A minibinder against a MurR/RpiR family transcriptional regulator

The surface covered by the binder lay near the N-terminus of the target, a MurR/RpiR family transcriptional regulator from an unclassified Carnobacterium. It was formed by two helices and their adjoining loops, and mixed hydrophobic with polar side chains.

Target sequence: MDLEALINQHYRELNESDLQILSYIIQNKEKCKGMTIIALAQETLTSKSTISRIVKKIVFSGYSEFKYSLKNAT

Starting binder, of 89 residues: SLREIAERLAEIVRGMSKRRRRRALRDLVRISAGKYGYVERKARRGERALGLSREELKRVSALAIDYLVFFGSEEIRREIKREKERARQ

Co-folded model of the target and the binder:
């Protein structure tokens, strides 16, 4: 499923900080495919727990499932 | 709310011609980054027209850019990425 479509479906549940982090990911999809959750947290000046919470808001079980989905979107 | 203002602003920008949209995206990106320079006059106009402080305008501009990243065309996303790269230089 398209990440942009998931964001649209859950838009009202995402706060300003969530949107900022997701915007970074969309703008940097190829880079993010190779990032650990720690690296992504560092790049977005946030924490692992924040990233985990965001991906769960858009219905992934955690970052690993989200990253797998990002890598396999073709 | 600032989020609602940003959404309306983003929709206005999305409806602009390609040339006007590119200029608007450049301005929004620079305002959102606090890099006013030659966009200072446009920033002051935006503050007055929207009834916003400078900090509120910066937040609105950032939110509008994010909205366009989520819901805009691929062309708009590329334009935003290009303008963000230019703003860093």
């Amino acid at each position: 499923m398209d990440l942009e479509a998931l964001i649209n479906q859950h838009y009202r549940e995402l706060n300003e900080s969530d949107l900022q982090i997701l915007s970074y990911i969309i703008q940097n999809k190829e880079k993010c495919k190779g990032m650990t959750i720690i690296a992504l947290a560092q790049e977005t000046l946030t924490s692992k727990s924040t990233i985990s919470r965001i991906v769960k808001k858009i219905v992934f079980s955690g970052y690993s499932e989200f990253k797998y989905s990002l890598k396999n979107a073709t | 709310s600032l989020r609602e203002i940003a959404e309306r602003l983003a929709e206005i920008v999305r409806g602009m011609s390609k040339r006007r949209r590119r200029r608007a995206l450049r301005d929004l990106v620079r305002i959102s980054a606090g890099k006013y320079g030659y966009v200072e006059r446009k920033a002051r106009r935006g503050e007055r027209a929207l009834g916003l402080s400078r900090e509120e305008l910066k937040r609105v501009s950032a939110l509008a850019i994010d909205y366009l990243v989520f819901f805009g065309s691929e062309e708009i996303r590329r334009e935003i990425k290009r303008e963000k790269e230019r703003a860093r230089q």

The binder met this surface with its first, fourth and fifth helices. Each variant carried one substitution in the running best, initially the starting design. All structures and effects on binding were computational predictions, and none was measured by experiment.

Binder K81, in the fifth helix, hydrogen-bonded to the backbone of target Q27. The K81Q variant was expected to bind more weakly than the running best. The glutamine only grazed Q27, which suggested that the lysine's longer reach mattered.

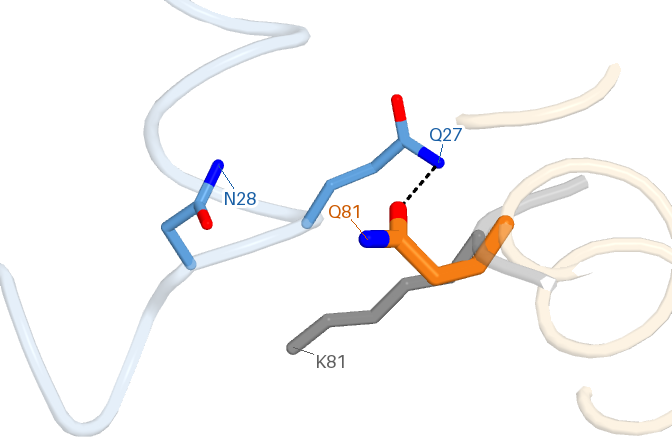
K81Q near target Q27 and N28, with the old side chain gray, the new one orange and target residues blue. Dashes in these pictures mark polar contacts in a single prediction; the text goes by what most predictions agree on, which may be fewer bonds.

D66Y replaced an aspartate in the fourth helix that touched and hydrogen-bonded to target S23. The predicted interaction was strengthened, and this variant became the running best. The tyrosine lay across target L19, Q20 and S23, and the surface buried by its ring probably outweighed the lost hydrogen bond.

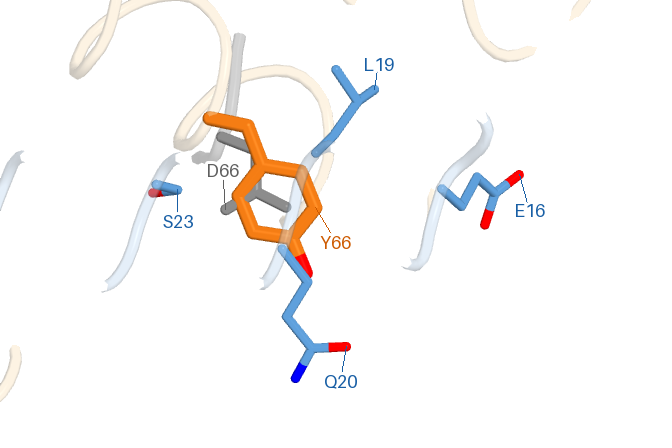
D66Y with target E16, L19, Q20 and S23.

One turn earlier, binder L63 rested against target E16. The complex bearing L63S was predicted to be far looser than with the running best. No reliable binding arrangement emerged, perhaps because serine was too small and polar to cover the hydrocarbon part of the glutamate.

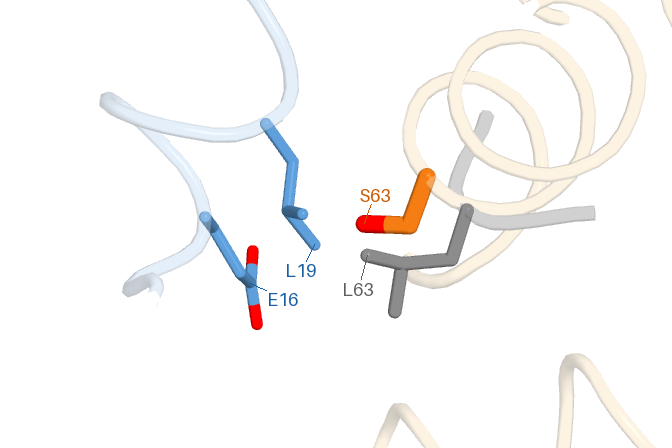
L63S laid onto the earlier design's pose, with target E16 and L19.

Binder F71, also in the fourth helix, contacted target E4, I7, N8 and Y11. Relative to the running best, F71R made the modeled interaction much weaker. The arginine hydrogen-bonded to N8 but left the other residues, and binder L63 and K81 lost their contacts. A charged group seemed a poor replacement for nonpolar packing here.

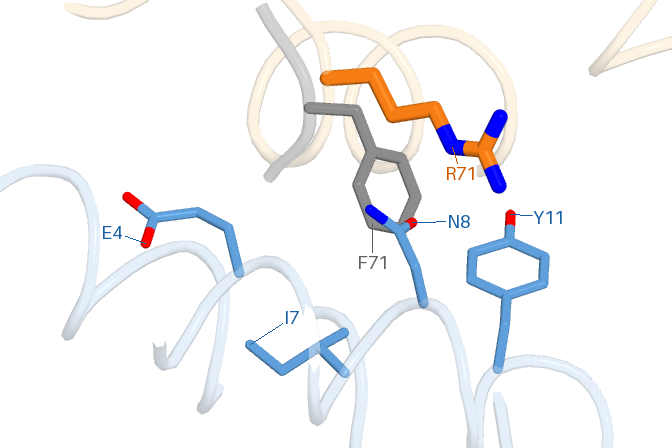
F71R with target E4, I7, N8 and Y11.

The neighboring binder residue, F70, sat among target I7, Y11, L19, L22, S23 and I26. The F70L variant was expected to bind more tightly, and it became the running best. Leucine kept I7, L22, S23 and I26, while binder E7 gained a hydrogen bond to target Y11 and binder E74 a salt bridge to target K29. The smaller side chain may have let the surrounding helices settle more closely.

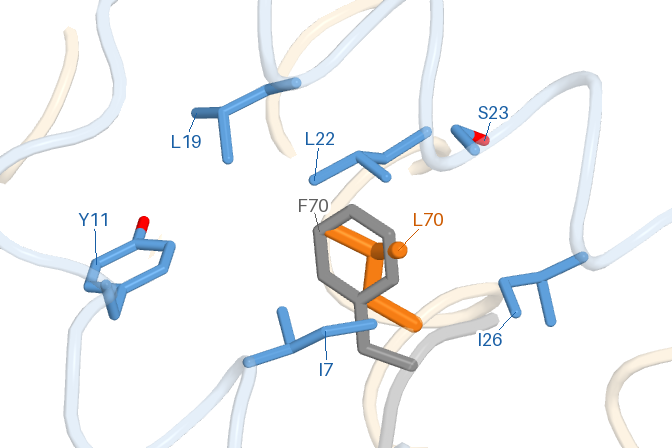
F70L with target I7, Y11, L19, L22, S23 and I26.

K84R altered a fifth-helix lysine that only brushed target Q27. The computed interaction was essentially preserved, and the running best kept its lysine. Arginine made the same marginal contact, as might be expected when one basic residue replaces another at the rim.

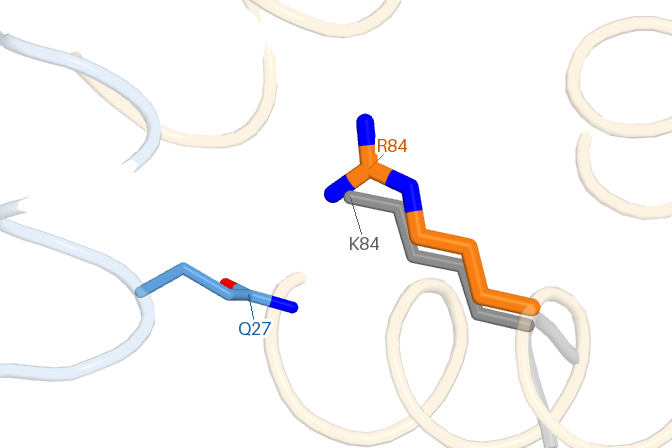
K84R near target Q27.

In the same helix, binder E74 formed the salt bridge with target K29. The complex bearing E74R was predicted to be looser than with the running best. The arginine only skimmed target T74, and reversing the charge had presumably removed a useful attraction to the lysine.

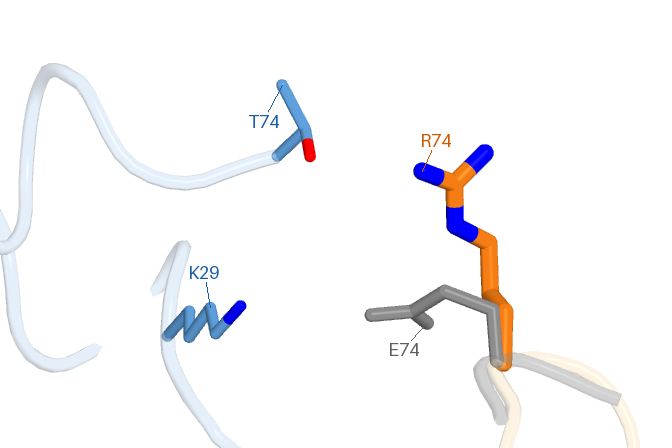
E74R with target K29 and T74.

Binder R3, in the first helix, leaned on target Y11 and hydrogen-bonded to the backbone at Y11 and L14. Relative to the running best, R3E made the predicted interaction far weaker. The binder could no longer be placed with confidence. Backbone carbonyls exposed at the end of a helix favor a positive hydrogen-bond donor, and a carboxylate was probably repelled.

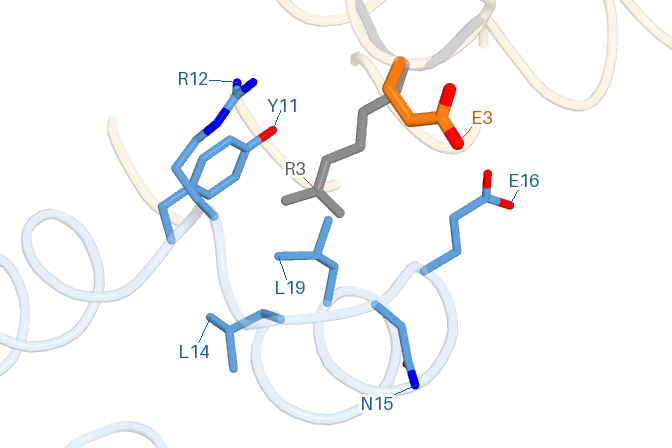
R3E laid onto the earlier design's pose, with target Y11, R12, L14 and E16.

F71N replaced the phenylalanine that now lay against target I7, N8 and Y11. This variant was expected to bind far more weakly than the running best. Its placement on the target was uncertain, and a small polar amide was probably unable to stand in for the nonpolar ring.

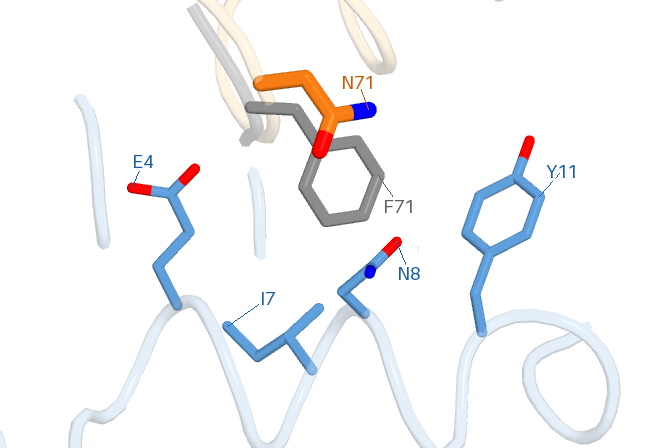
F71N laid onto the earlier design's pose, with target I7, N8 and Y11.

Binder Y67, in the fourth helix, touched target Y11. Once Y67F was made, the modeled interaction was severely undermined. The binder shifted, the phenylalanine found no lasting contact, and binder L70 came away from target I7 and I26. The hydroxyl had shown no hydrogen bond to the target, so the contacts did not explain why it mattered.

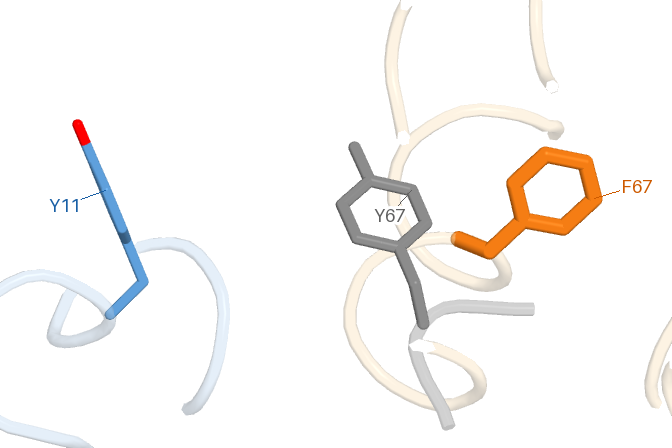
Y67F beside target Y11.

F71H exchanged the ring facing target I7, N8 and Y11 for an imidazole. The resulting complex was predicted to be much looser than with the running best. The model gave no dependable binding position, suggesting that an aromatic ring was not enough if it was also polar.

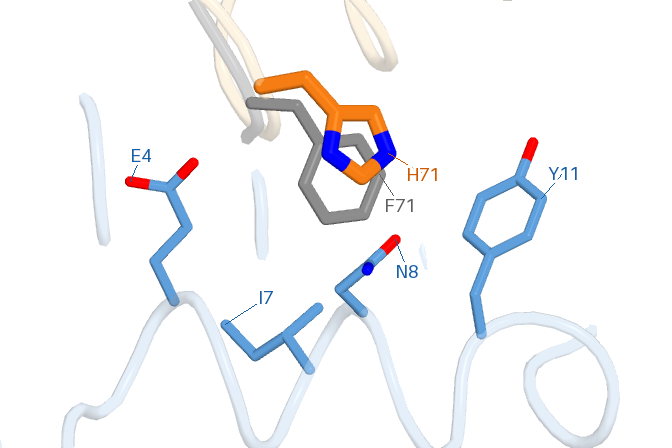
F71H laid onto the earlier design's pose, with target I7, N8 and Y11.

Binder R77, in the fifth helix, contacted target I26 and made a backbone hydrogen bond with Q27, while lying near the like charge of K29. Relative to the running best, R77F made the computed interaction much weaker. The ring touched I26 and Q27, but the hydrogen bond and the salt bridge from binder E74 disappeared, and binder L70 left target S23 and I26. A rigid ring may have disturbed the seating of both helices.

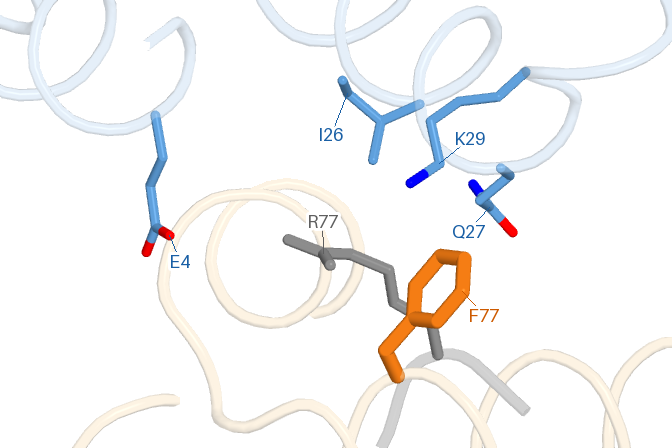
R77F with target E4, I26, Q27 and K29.

R3K replaced the arginine bonded to the target backbone at Y11 and L14. This variant was expected to bind about as tightly as the running best, and it was not carried forward. Lysine kept those bonds and also reached the target's R12 backbone and L19, although binder E7 lost hold of Y11. Either positive donor appeared to suit the site.

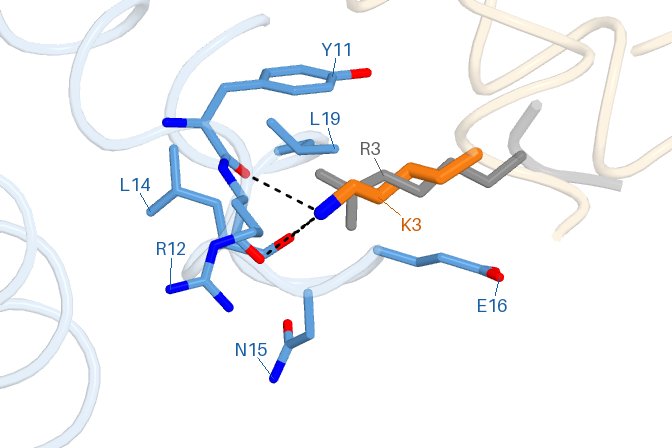
R3K with target Y11, R12, L14 and L19.

Binder I65, in the fourth helix, had no persistent contact with the target. With I65V, the predicted interaction stayed much as in the running best, which was retained. Valine also lay clear of the interface, where losing a methylene group probably mattered little.

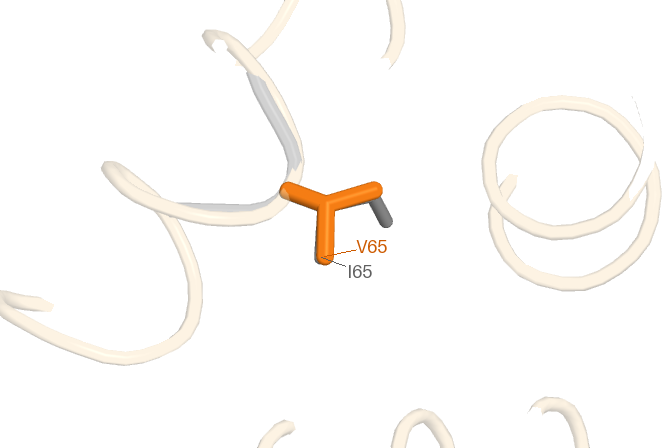
I65V, with no target residue close enough to be drawn.

R77I removed the arginine adjoining target I26 and Q27. The complex was predicted to be looser than with the running best. Isoleucine touched only Q27, without the hydrogen bond, and binder L70 again left target S23 and I26. Arginine's long, flexible side chain seemed to fit this edge better than either hydrophobic replacement.

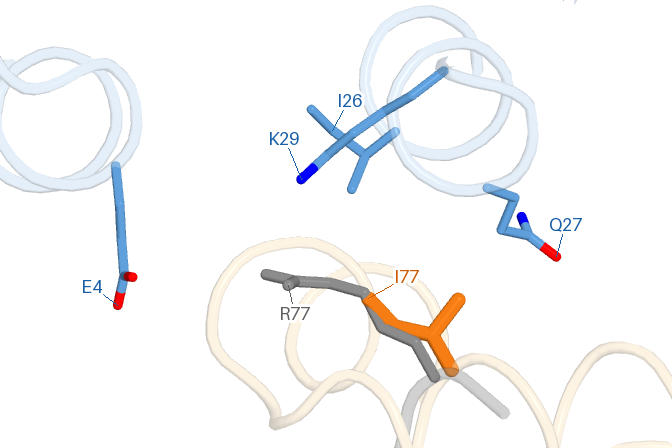
R77I with target E4, I26, Q27 and K29.

F71L put an aliphatic side chain in place of the ring against target I7, N8 and Y11. It made the modeled interaction stronger, and the variant became the running best. Leucine retained N8 and Y11, and binder Y67 reached target L19, though binder R3 lost its contacts with Y11. Unlike arginine, asparagine and histidine, leucine kept the position nonpolar, and it probably fitted more easily than phenylalanine.

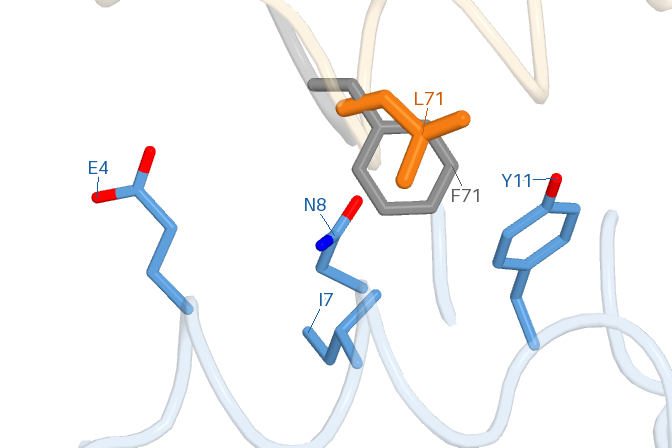
F71L with target I7, N8 and Y11.

Binder L70 was nestled against target I7, L22, S23 and I26. The L70F variant, which restored the original residue, was expected to bind far more weakly than the running best. The ring added target Y11 and L19, but binder E7 lost Y11, binder Y67 lost L19, and binder E74 approached the like charge of target E4. The larger residue apparently made its extra contacts at the expense of its neighbors.

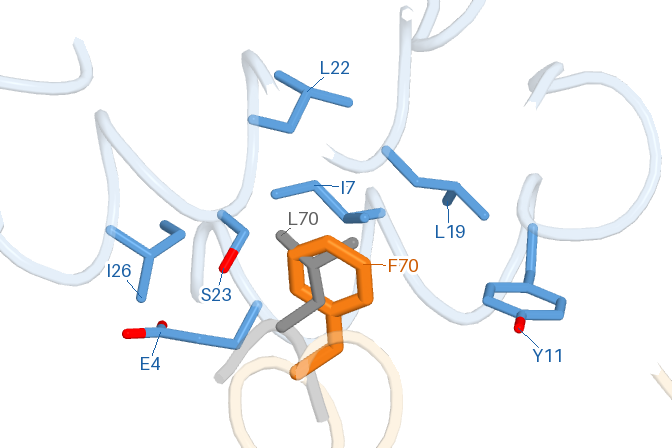
L70F with target I7, Y11, L19, L22, S23 and I26.

Binder E7, in the first helix, touched and hydrogen-bonded to target Y11 and formed a salt bridge with target R12. Once E7Y was made, the predicted interaction was undermined. The tyrosine lay against Y11 and hydrogen-bonded to target N8, while binder E4 took over the polar bonds to Y11 and R12. Binder L71 lost contact with Y11, so the new ring may have crowded that site.

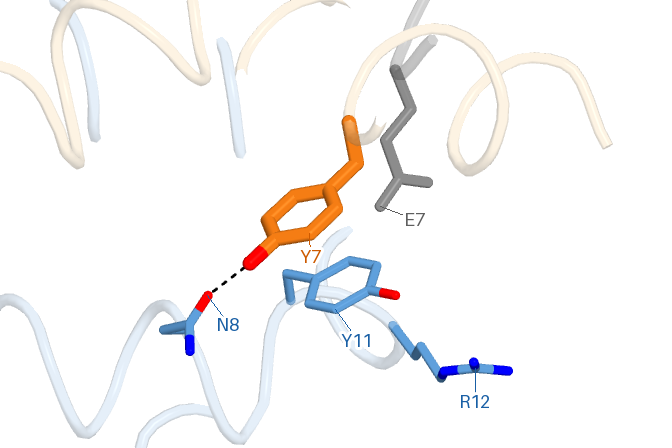
E7Y with target N8, Y11 and R12.

The best design overall carried D66Y, F70L and F71L. Its interface was modeled with confidence, and it was predicted to bind far more tightly than the starting design.

Final binder: SLREIAERLAEIVRGMSKRRRRRALRDLVRISAGKYGYVERKARRGERALGLSREELKRVSALAIYYLVLLGSEEIRREIKREKERARQ

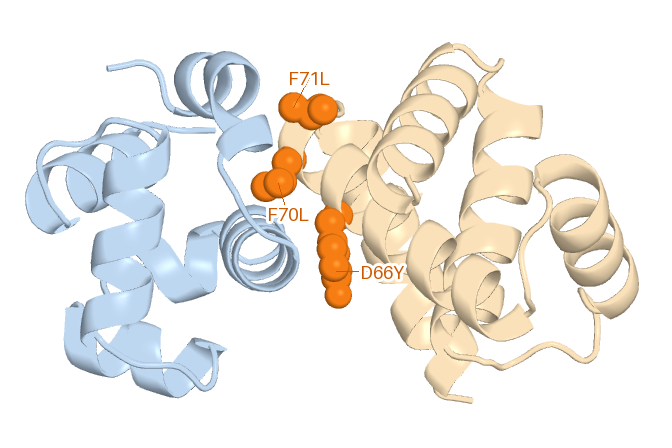
The final complex, with the target pale blue, the binder pale orange and side chains that differ from the start as orange spheres.

The predictions favored a largely nonpolar face on the binder's fourth helix. Leucine suited position 70, against target I7, L22, S23 and I26, and position 71, against target N8 and Y11. Beside these, the models preferred tyrosine at 66, over target L19, Q20 and S23, tyrosine at 67, by target Y11 and L19, and leucine at 63, over target E16. Around this core they favored arginine or lysine at binder position 3 for the backbone near target L14, glutamates at 7 and 74 for target R12 and K29, and arginine at 77 and lysine at 81 near target Q27. Positions 65 and 84 tolerated conservative changes. The predictions argued against phenylalanine at 67 or 70, polar residues at 63 or 71, reversed charges at 3 or 74, a bulky ring at 7, and hydrophobic replacements at 77.